Designing a minibinder against a histidine kinase

The surface this binder covers is mostly helical, with a strip of methionines, leucines and isoleucines bordered by polar and charged side chains. It belongs to a histidine kinase from the Bacteroidota/Chlorobiota group, and the sequence shown may be a single domain. Every structure here is computed, and every change in binding is a prediction, not a measurement.

Target sequence: MGGGGGGHTEAAEHIDAARRSLGRMNELIEDMLTLTWSRREADEDEVAPVGFRDVAERCWPEVEGRKSSLTVETDANIVAHEGRLQQLLENLFRNAIEHGGEDVVVVVGLLSAEAPENETSAEGFFVEDDGPGIPEEKREKVLETGYTTTEDGTGLGLSIAWSVADSHGWDLSITDGREGGARFEIREAQVQQ

Starting binder, 63 residues: SIMEEIEEAIEKIKNAQTYDEVENALKEIRSLINQAARQGVPIEDLEDALARFEKYWLEFMRR

Here is the predicted structure of the unmutated complex.
Amino acid sequence: MGGGGGGHTEAAEHIDAARRSLGRMNELIEDMLTLTWSRREADEDEVAPVGFRDVAERCWPEVEGRKSSLTVETDANIVAHEGRLQQLLENLFRNAIEHGGEDVVVVVGLLSAEAPENETSAEGFFVEDDGPGIPEEKREKVLETGYTTTEDGTGLGLSIAWSVADSHGWDLSITDGREGGARFEIREAQVQQ
Amino acid sequence: SIMEEIEEAIEKIKNAQTYDEVENALKEIRSLINQAARQGVPIEDLEDALARFEKYWLEFMRR
């Protein structure tokens, strides 16, 4: 008639953790399938001047109840594969919304519009939010294949945005946003006004 | 073994040249990982395998 101490065992905790990990792995595979199919459709398009305002507004998720907003500071065209540019913007916007809180503000614009006449600037565009930002020590890792930040940050992270930039010969980097958030700079993207 | 089949799926994504080949490799790794988990393969081994698979998938997406 012995009684154990009772309570949750290490084995039960291990099973729960394994089940959660398997769920995350299946979600990652589903994300890769979805992105593969979307890229197949996008590759039917050719590189051409793309209206940046139009594509950014189309990519902005409309979620009821959220107060997040997008501000587009340019009417220029970006020379790009439109479907791939859309994937990059969707990836960056989702990142901002998932990590920036209910009322995150995202701003997009041209790198050249911010350069004083006495400074050299790279041709291209930026995506900036006013969320928590990305610590400098994590910036390379968030762009690596397979990186996830936490069990809440499962999925592909920002590697899709990087892969789109790389496929165009663009240089994507992360720096501090003006309002303390993250700023993604996409350099060497040809701008047509 | 199931892990051998997983390694074969990883080789398929590594060598994929078409979207059909990528999609087929993804469906295979999905089925194999879930089967391996049911067979008691340590989850850490499946995580490592999927990470290697994902690396090759992303290389394809950069092309």
């Amino acid at each position: 008639m012995g009684g154990g101490g009772g309570g949750h065992t290490e084995a039960a905790e291990h099973i729960d953790a394994a089940r959660r990990s398997l769920g995350r792995m299946n979600e990652l595979i589903e994300d890769m399938l979805t992105l593969t199919w979307s890229r197949r459709e996008a590759d039917e398009d050719e590189v051409a001047p793309v209206g940046f305002r139009d594509v950014a507004e189309r990519c902005w998720p409309e979620v009821e109840g959220r107060k997040s907003s997008l501000t587009v500071e340019t009417d220029a065209n970006i020379v790009a594969h439109e479907g791939r540019l859309q994937q990059l913007l969707e990836n960056l916007f989702r990142n901002a919304i998932e990590h920036g809180g209910e009322d995150v503000v995202v701003v997009v614009g041209l790198l050249s519009a911010e350069a004083p006449e006495n400074e050299t600037s790279a041709e291209g565009f930026f995506v900036e939010d006013d969320g928590p930002g990305i610590p400098e020590e994590k910036r390379e890792k968030v762009l690596e294949t397979g990186y996830t930040t936490t069990e809440d940050g499962t999925g592909l992270g920002l590697s899709i945005a990087w892969s789109v930039a790389d496929s165009h010969g663009w240089d994507l980097s992360i720096t501090d946003g003006r309002e303390g958030g993250a700023r993604f700079e996409i350099r060497e993207a040809q701008v047509q006004q | 073994s199931i892990m051998e089949e997983i390694e074969e799926a990883i080789e398929k994504i590594k060598n994929a040249q078409t979207y059909d080949e990528v999609e087929n490799a993804l469906k295979e790794i999905r089925s194999l990982i879930n089967q391996a988990a049911r067979q008691g393969v340590p989850i850490e081994d499946l995580e490592d395998a999927l990470a290697r698979f994902e690396k090759y998938w992303l290389e394809f997406m950069r092309r």

The binder's second helix runs from Y19 to A37, following the target from R40 to L22 across its interface stretch. The third helix returns alongside, with binder I43, L46 and L50 against target M25, and binder E54 and W57 against target M32. Mutations always refer to the binder. Each variant is made from, and compared with, the current lead, initially the starting design.

What happens with I29->F, N34->K and I43->V? Predicted binding is essentially unchanged, so the starting design stays. Binder F29 rests against target I29, which the isoleucine only grazed. However, K34 loses the hydrogen bond to target N26, and the shorter V43 keeps target A18 and L22 but gives up M25. Gains and losses may cancel.

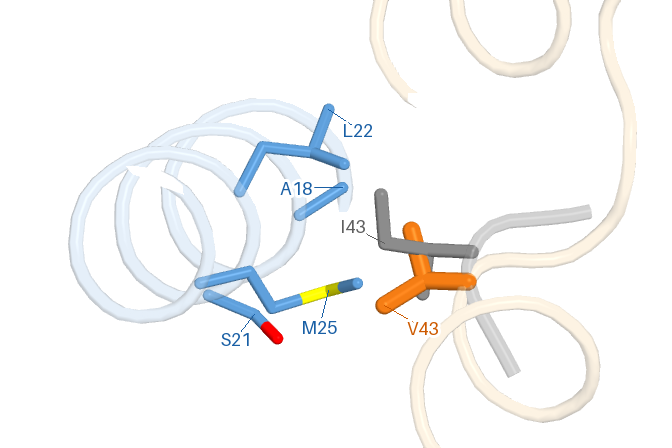
I43->V beside target A18, S21, L22 and M25, with the old side chain gray, the new one orange and the target's residues blue. These views use one predicted model apiece and draw its polar contacts as dashes; only those that persist from model to model count as bonds in the text.

How does the binder respond to L26->Y, E54->G and R63->E? These are predicted to diminish binding, and none is kept. Y26 retains the leucine's contacts with target M32 and L33 and adds hydrogen bonds to T36 and the M32 backbone. Glycine at 54, though, largely abandons target L28, M32 and L156 and loses the bond to the G146 backbone, while E63 drops a backbone bond to target R84. The space left at 54 plausibly outweighs the new bonds.

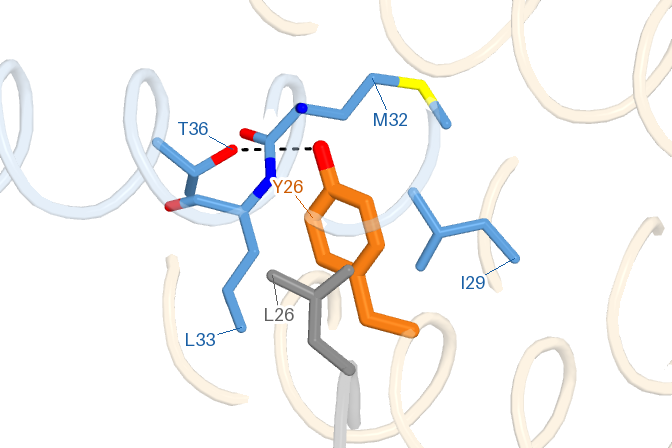
L26->Y with target I29, M32, L33 and T36.

What if L26->Y comes with I33->N and A37->R? The variant is expected to be a weaker binder and is set aside. This time Y26 leaves target M32, touching I29 and L33 and hydrogen-bonding to E30. Polar N33 shifts from target M25 to I29, and R37 bonds to target N26 as binder N34 lets go of it. Reduced cover for the target's methionines may be the cost.

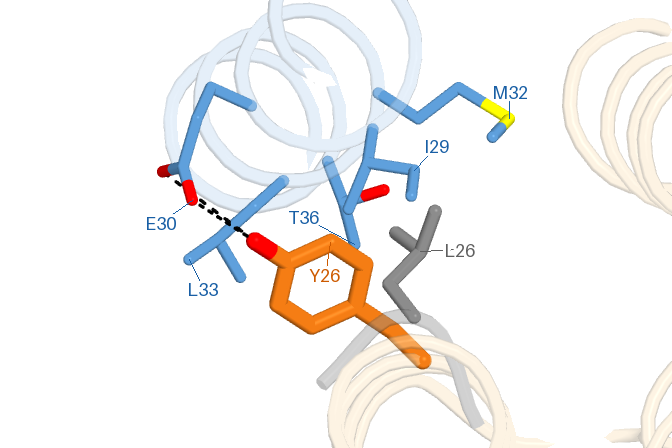
L26->Y with target I29, E30, M32, L33 and T36.

What do W57->F and R62->Y do at the end of the third helix? The pair is predicted to boost binding and becomes the current lead. F57 keeps target M32 and L35 but gives up the tryptophan's contacts with L156 and I160 and its hydrogen bond to T36. Where R62 lay against target W162 and S163, Y62 settles among R84, Q87, I160, S163 and V164, hydrogen-bonding to Q87. Tyrosine suits such a mixed site, offering a ring to the nonpolar groups and a hydroxyl to the polar ones, though the smaller residue at 57 may also contribute.

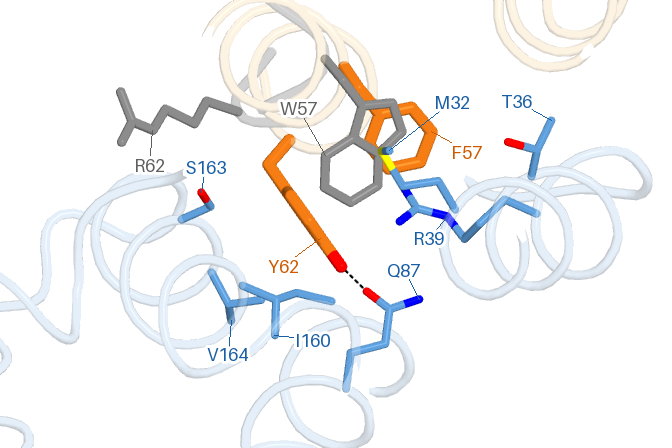
R62->Y and W57->F with target M32, T36, R39, Q87, I160, S163 and V164.

Where do Y19->Q, R30->L, E47->D and Y62->F take the design? A weaker binder is expected, and the current lead stands. Q19 holds only target R39, losing T36, R40 and D43. L30 cannot form the salt bridge to target E30, and the shorter D47 loses the hydrogen bond to target S21. Without a hydroxyl, F62 leaves target Q87 and lies against L35 and S163. Any of these losses could matter.

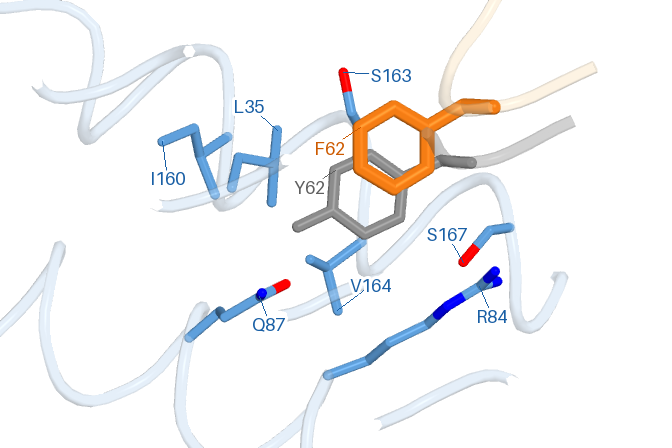
Y62->F with target L35, R84, Q87, I160, S163, V164 and S167.

What comes of Y19->F, R30->K, E54->M and M61->Q? Together they are predicted to boost binding, and all are carried forward. M54 gives up the glutamate's hydrogen bonds to target G146 and S159 but nestles among L28, M32, T145 and L156. A flexible, uncharged chain probably suits this oily pocket, since burying a carboxylate is costly. Q61 trades contact with target L35 for a hydrogen bond to T36. F19 stays against target T36, R39 and R40 without the bond to D43, and K30 preserves the salt bridge to target E30. No single mutation can claim the gain.

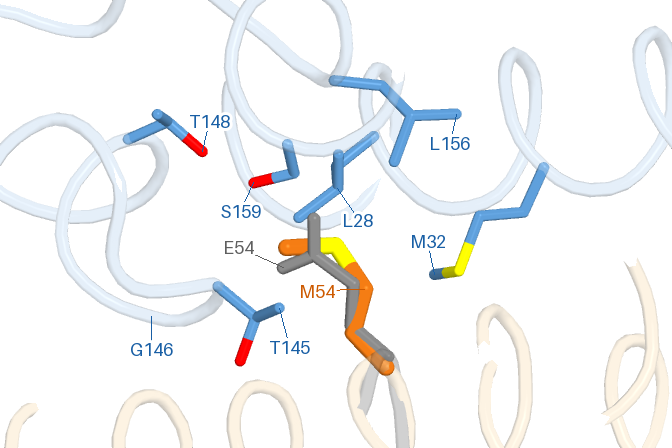
E54->M with target L28, M32, T145, G146, T148, L156 and S159.

How do K30->R, L50->M and L58->V fare? They are predicted to diminish binding sharply and are dropped. R30 makes the same contacts as the lysine, which casts suspicion on the other mutations. M50 keeps target M25 and I29 but loses L28, and the shorter V58 withdraws from target L156 and S159. Shape seems to matter here as well as hydrophobicity.

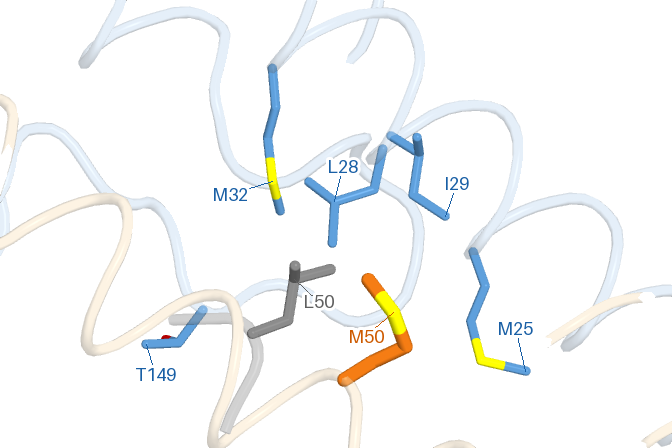
L50->M with target M25, L28, I29, M32 and T149.

What is the effect of D20->K, N34->Q and L46->D? This variant is expected to be a much weaker binder, so the current lead remains. K20 replaces the salt bridge to target R40 with a nearby, presumably repulsive, positive charge. Q34 loses the hydrogen bond to target N26, and D46 no longer touches target M25, a poor partner for a carboxylate.

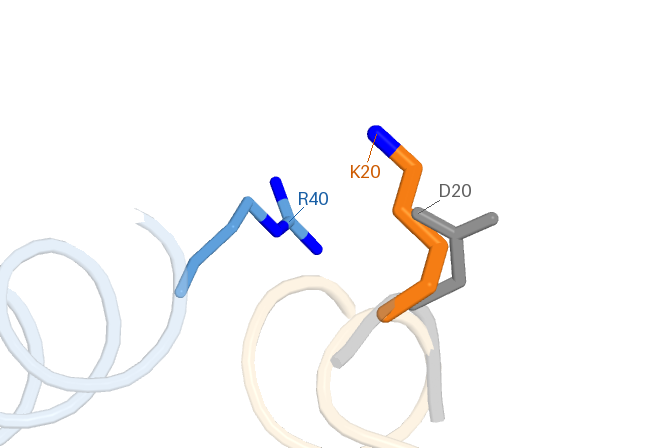
D20->K beside target R40.

What about L50->V, A51->V, K55->M and Q61->S? A large drop in binding is predicted, and the variant is discarded. V50 reaches target M25 but no longer L28 or I29. V51 loses the alanine's backbone bond to target T145, perhaps through crowding, while M55, like the lysine, only brushes T145. S61 keeps the backbone bond to target R39 but loses the bond to T36, probably because serine is too short.

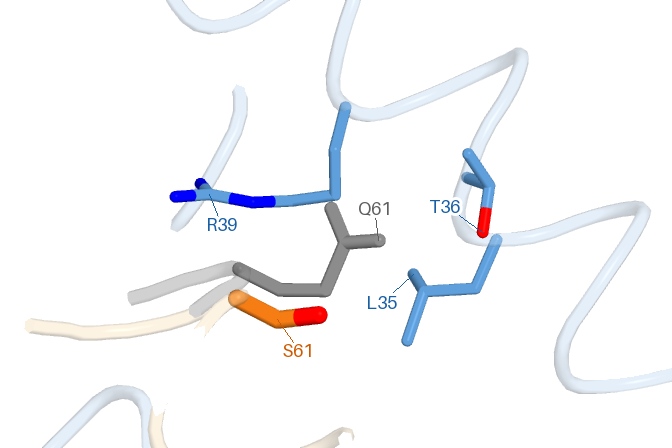
Q61->S with target L35, T36 and R39.

How does the design take D20->Y, E23->W and N34->Y? The expected result is a far weaker binder, which is not kept. Binder D20 and E23 both formed salt bridges with target R40, and both bridges vanish. W23 finds target L33 and T36 but loses the hydrogen bond to W37, and neither tyrosine makes a lasting contact. Aromatic bulk appears to be a poor substitute for these polar pairings.

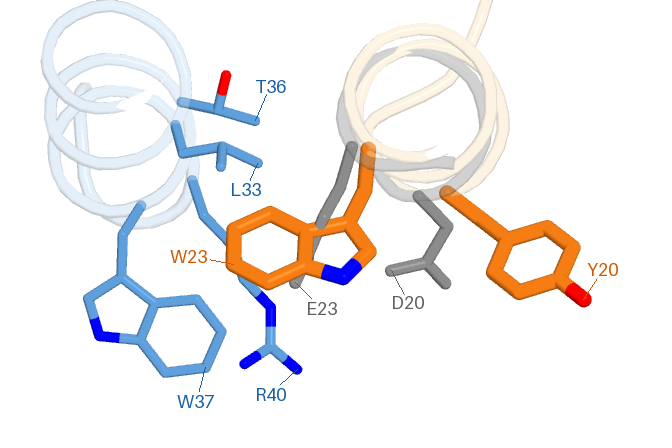
E23->W and D20->Y with target L33, T36, W37 and R40.

What follows from L46->E, F57->N and Y62->E? They are predicted to diminish binding greatly, and the current lead holds. The variant cannot be placed reliably on the target, so its contacts are unknown. The replaced residues covered target M25, M32, L35 and the site around V164, and losing so much nonpolar surface is a likely cause.

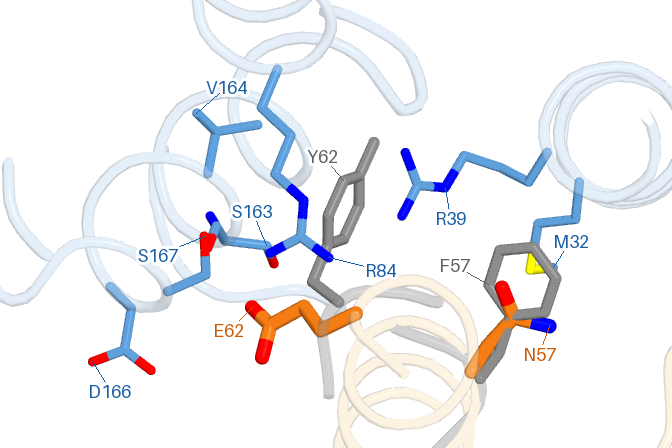
Y62->E and F57->N, laid onto the earlier design's pose, with target M32, R39, R84, S163 and V164.

What do F19->D and M54->V bring? The pair is expected to make a weaker binder and is left behind. D19 gains a salt bridge to target R39 but loses T36. V54 touches only target M32, letting go of L28, T145 and L156. As with glycine earlier, a short residue seems to leave this pocket underfilled.

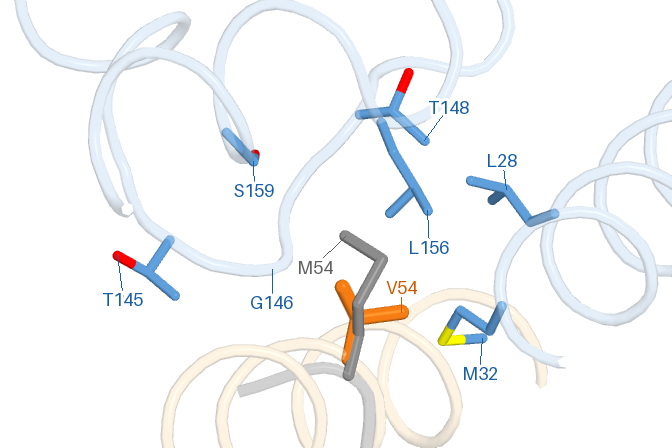
M54->V with target L28, M32, T145, G146, T148, L156 and S159.

How do F19->E, M54->A and L58->F play out? Predicted binding falls steeply, so nothing is carried forward. E19 forms a salt bridge with target R39, and F58 adds target T145 and I160 to the leucine's partners. A54, however, only skims target M32, T145 and L156. A larger neighbor apparently cannot make up for the missing methionine, and the ring at 58 may itself fit poorly.

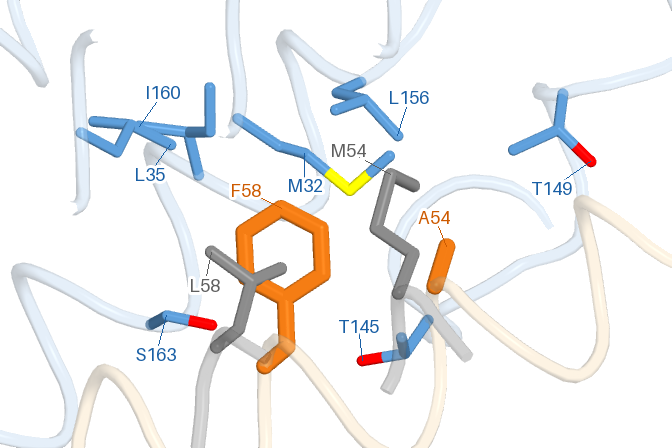
L58->F and M54->A with target M32, L35, T145, T149, L156, I160 and S163.

What results from F53->Q, L58->T and Y62->D? A much weaker binder is expected, and the current lead is retained. Q53 gains contact with target M32, but T58 moves from target L156 and S159 to T145 and G146. D62 keeps only a faint touch on target R39, vacating the tyrosine's site. Even with target arginines nearby, a negative charge seems unable to replace the ring.

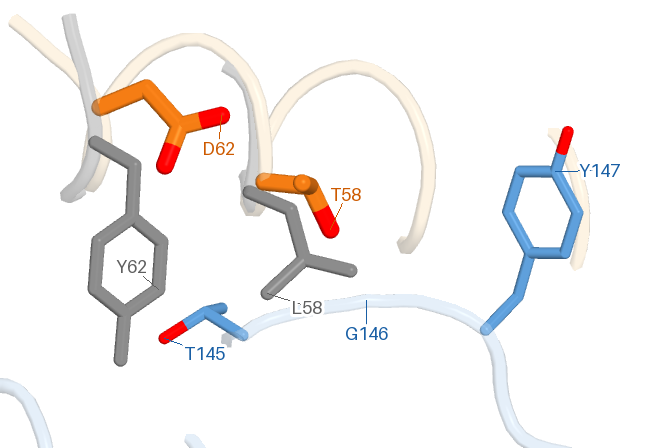
Y62->D and L58->T, with the old binder laid onto the new pose, near target T145, G146 and Y147.

Where do F19->Q, E47->K, A51->L and R63->D leave things? They are predicted to diminish binding and are not adopted. Q19 loses target R39, and K47 gives up target S21 and M25 for E151. L51 loses the backbone bond to target T145, as valine did, suggesting there is little room here. D63 loses a contact with target R84 that was already marginal.

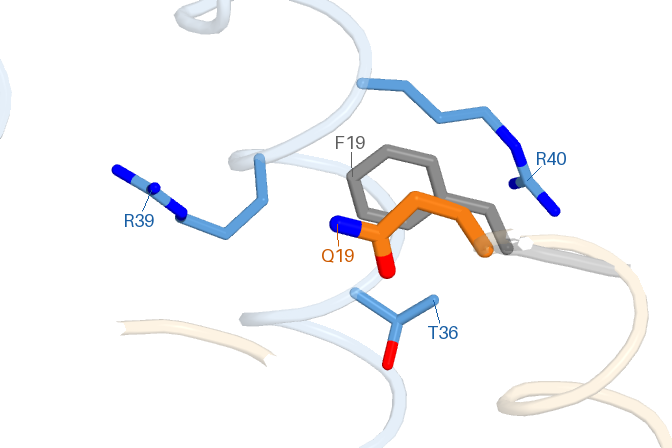
F19->Q with target T36, R39 and R40.

What changes with L46->Q and K55->F? The variant is expected to be a far weaker binder and is passed over. Q46 still touches target M25, F55 loses only a faint contact with target T145, and binder E47 even gains a salt bridge to target R24. The contacts do not explain so large a drop, although every variant with a polar residue at 46 has done badly.

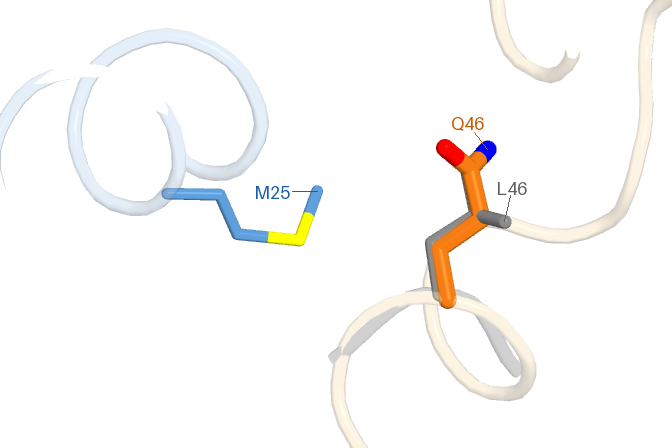
L46->Q, with the old binder laid onto the new pose, beside target M25.

What happens with E21->D, I29->F and K30->H? This set is predicted to boost binding and becomes the current lead. H30 trades the salt bridge to target E30 for a hydrogen bond to N26 while lying against I29 and E30. Binder F29 makes fuller contact with target I29, and position 21 stays clear of the target. The rings may cover this patch better, but I29->F appeared earlier in a variant with no net change, so its share is uncertain.

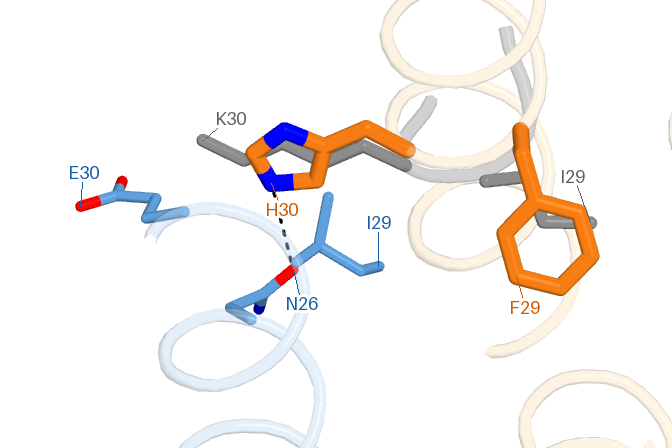
K30->H and I29->F with target N26, I29 and E30.

How does the binder fare with F19->Y, H30->K and Y62->F? These are predicted to diminish binding substantially, and none is kept. Y19 adds contact with target T36, and K30 regains the salt bridge to target E30 but loses the hydrogen bond to N26. F62 stays in the tyrosine's site yet loses its hydrogen bonds to target Q87 and R84. Both variants with Y62->F do worse, which suggests the hydroxyl matters, though neither isolates it.

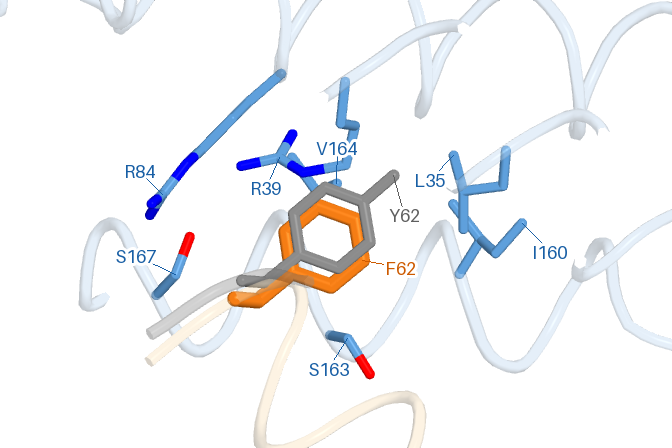
Y62->F with target L35, R39, R84, I160, S163, V164 and S167.

The best design overall carries Y19->F, E21->D, I29->F, R30->H, E54->M, W57->F, M61->Q and R62->Y. It has a confidently modelled interface and is expected to be a much stronger binder than the starting design.

Final binder: SIMEEIEEAIEKIKNAQTFDDVENALKEFHSLINQAARQGVPIEDLEDALARFMKYFLEFQYR

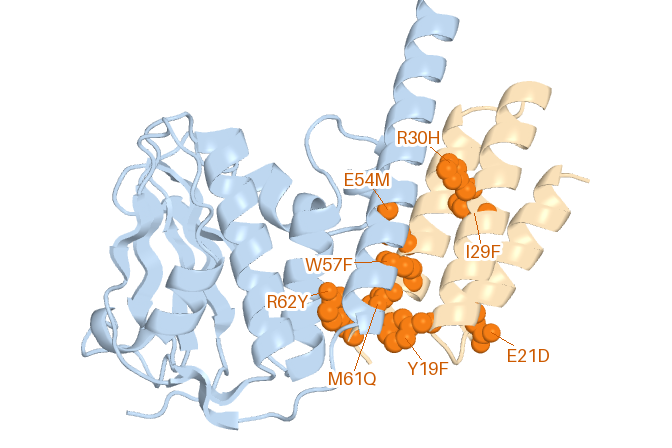
The whole final complex, with the target pale blue, the binder pale orange and the side chains that differ from the start as orange spheres.

Because the mutations came in groups, the lessons for single positions are inferences. Along the target's nonpolar strip from M25 to L35, the predictions favor well-fitted hydrophobic side chains: leucine at binder positions 26, 46 and 50, methionine at 54 and phenylalanine at 57, with leucine at 58 near target S159. They favor tyrosine at 62, with its ring against target I160 and V164 and its hydroxyl available to Q87.

Around the edges, they favor an aromatic ring at binder position 19, acids at 20 and 23 facing target R40, histidine at 30 and asparagine at 34 near target N26, glutamate at 47 near target S21 and R24, and glutamine at 61 for target T36. They disfavor polar residues at 46, short side chains at 54, bulk at 51, a positive charge beside target R40 and any of the tested replacements for the tyrosine at 62.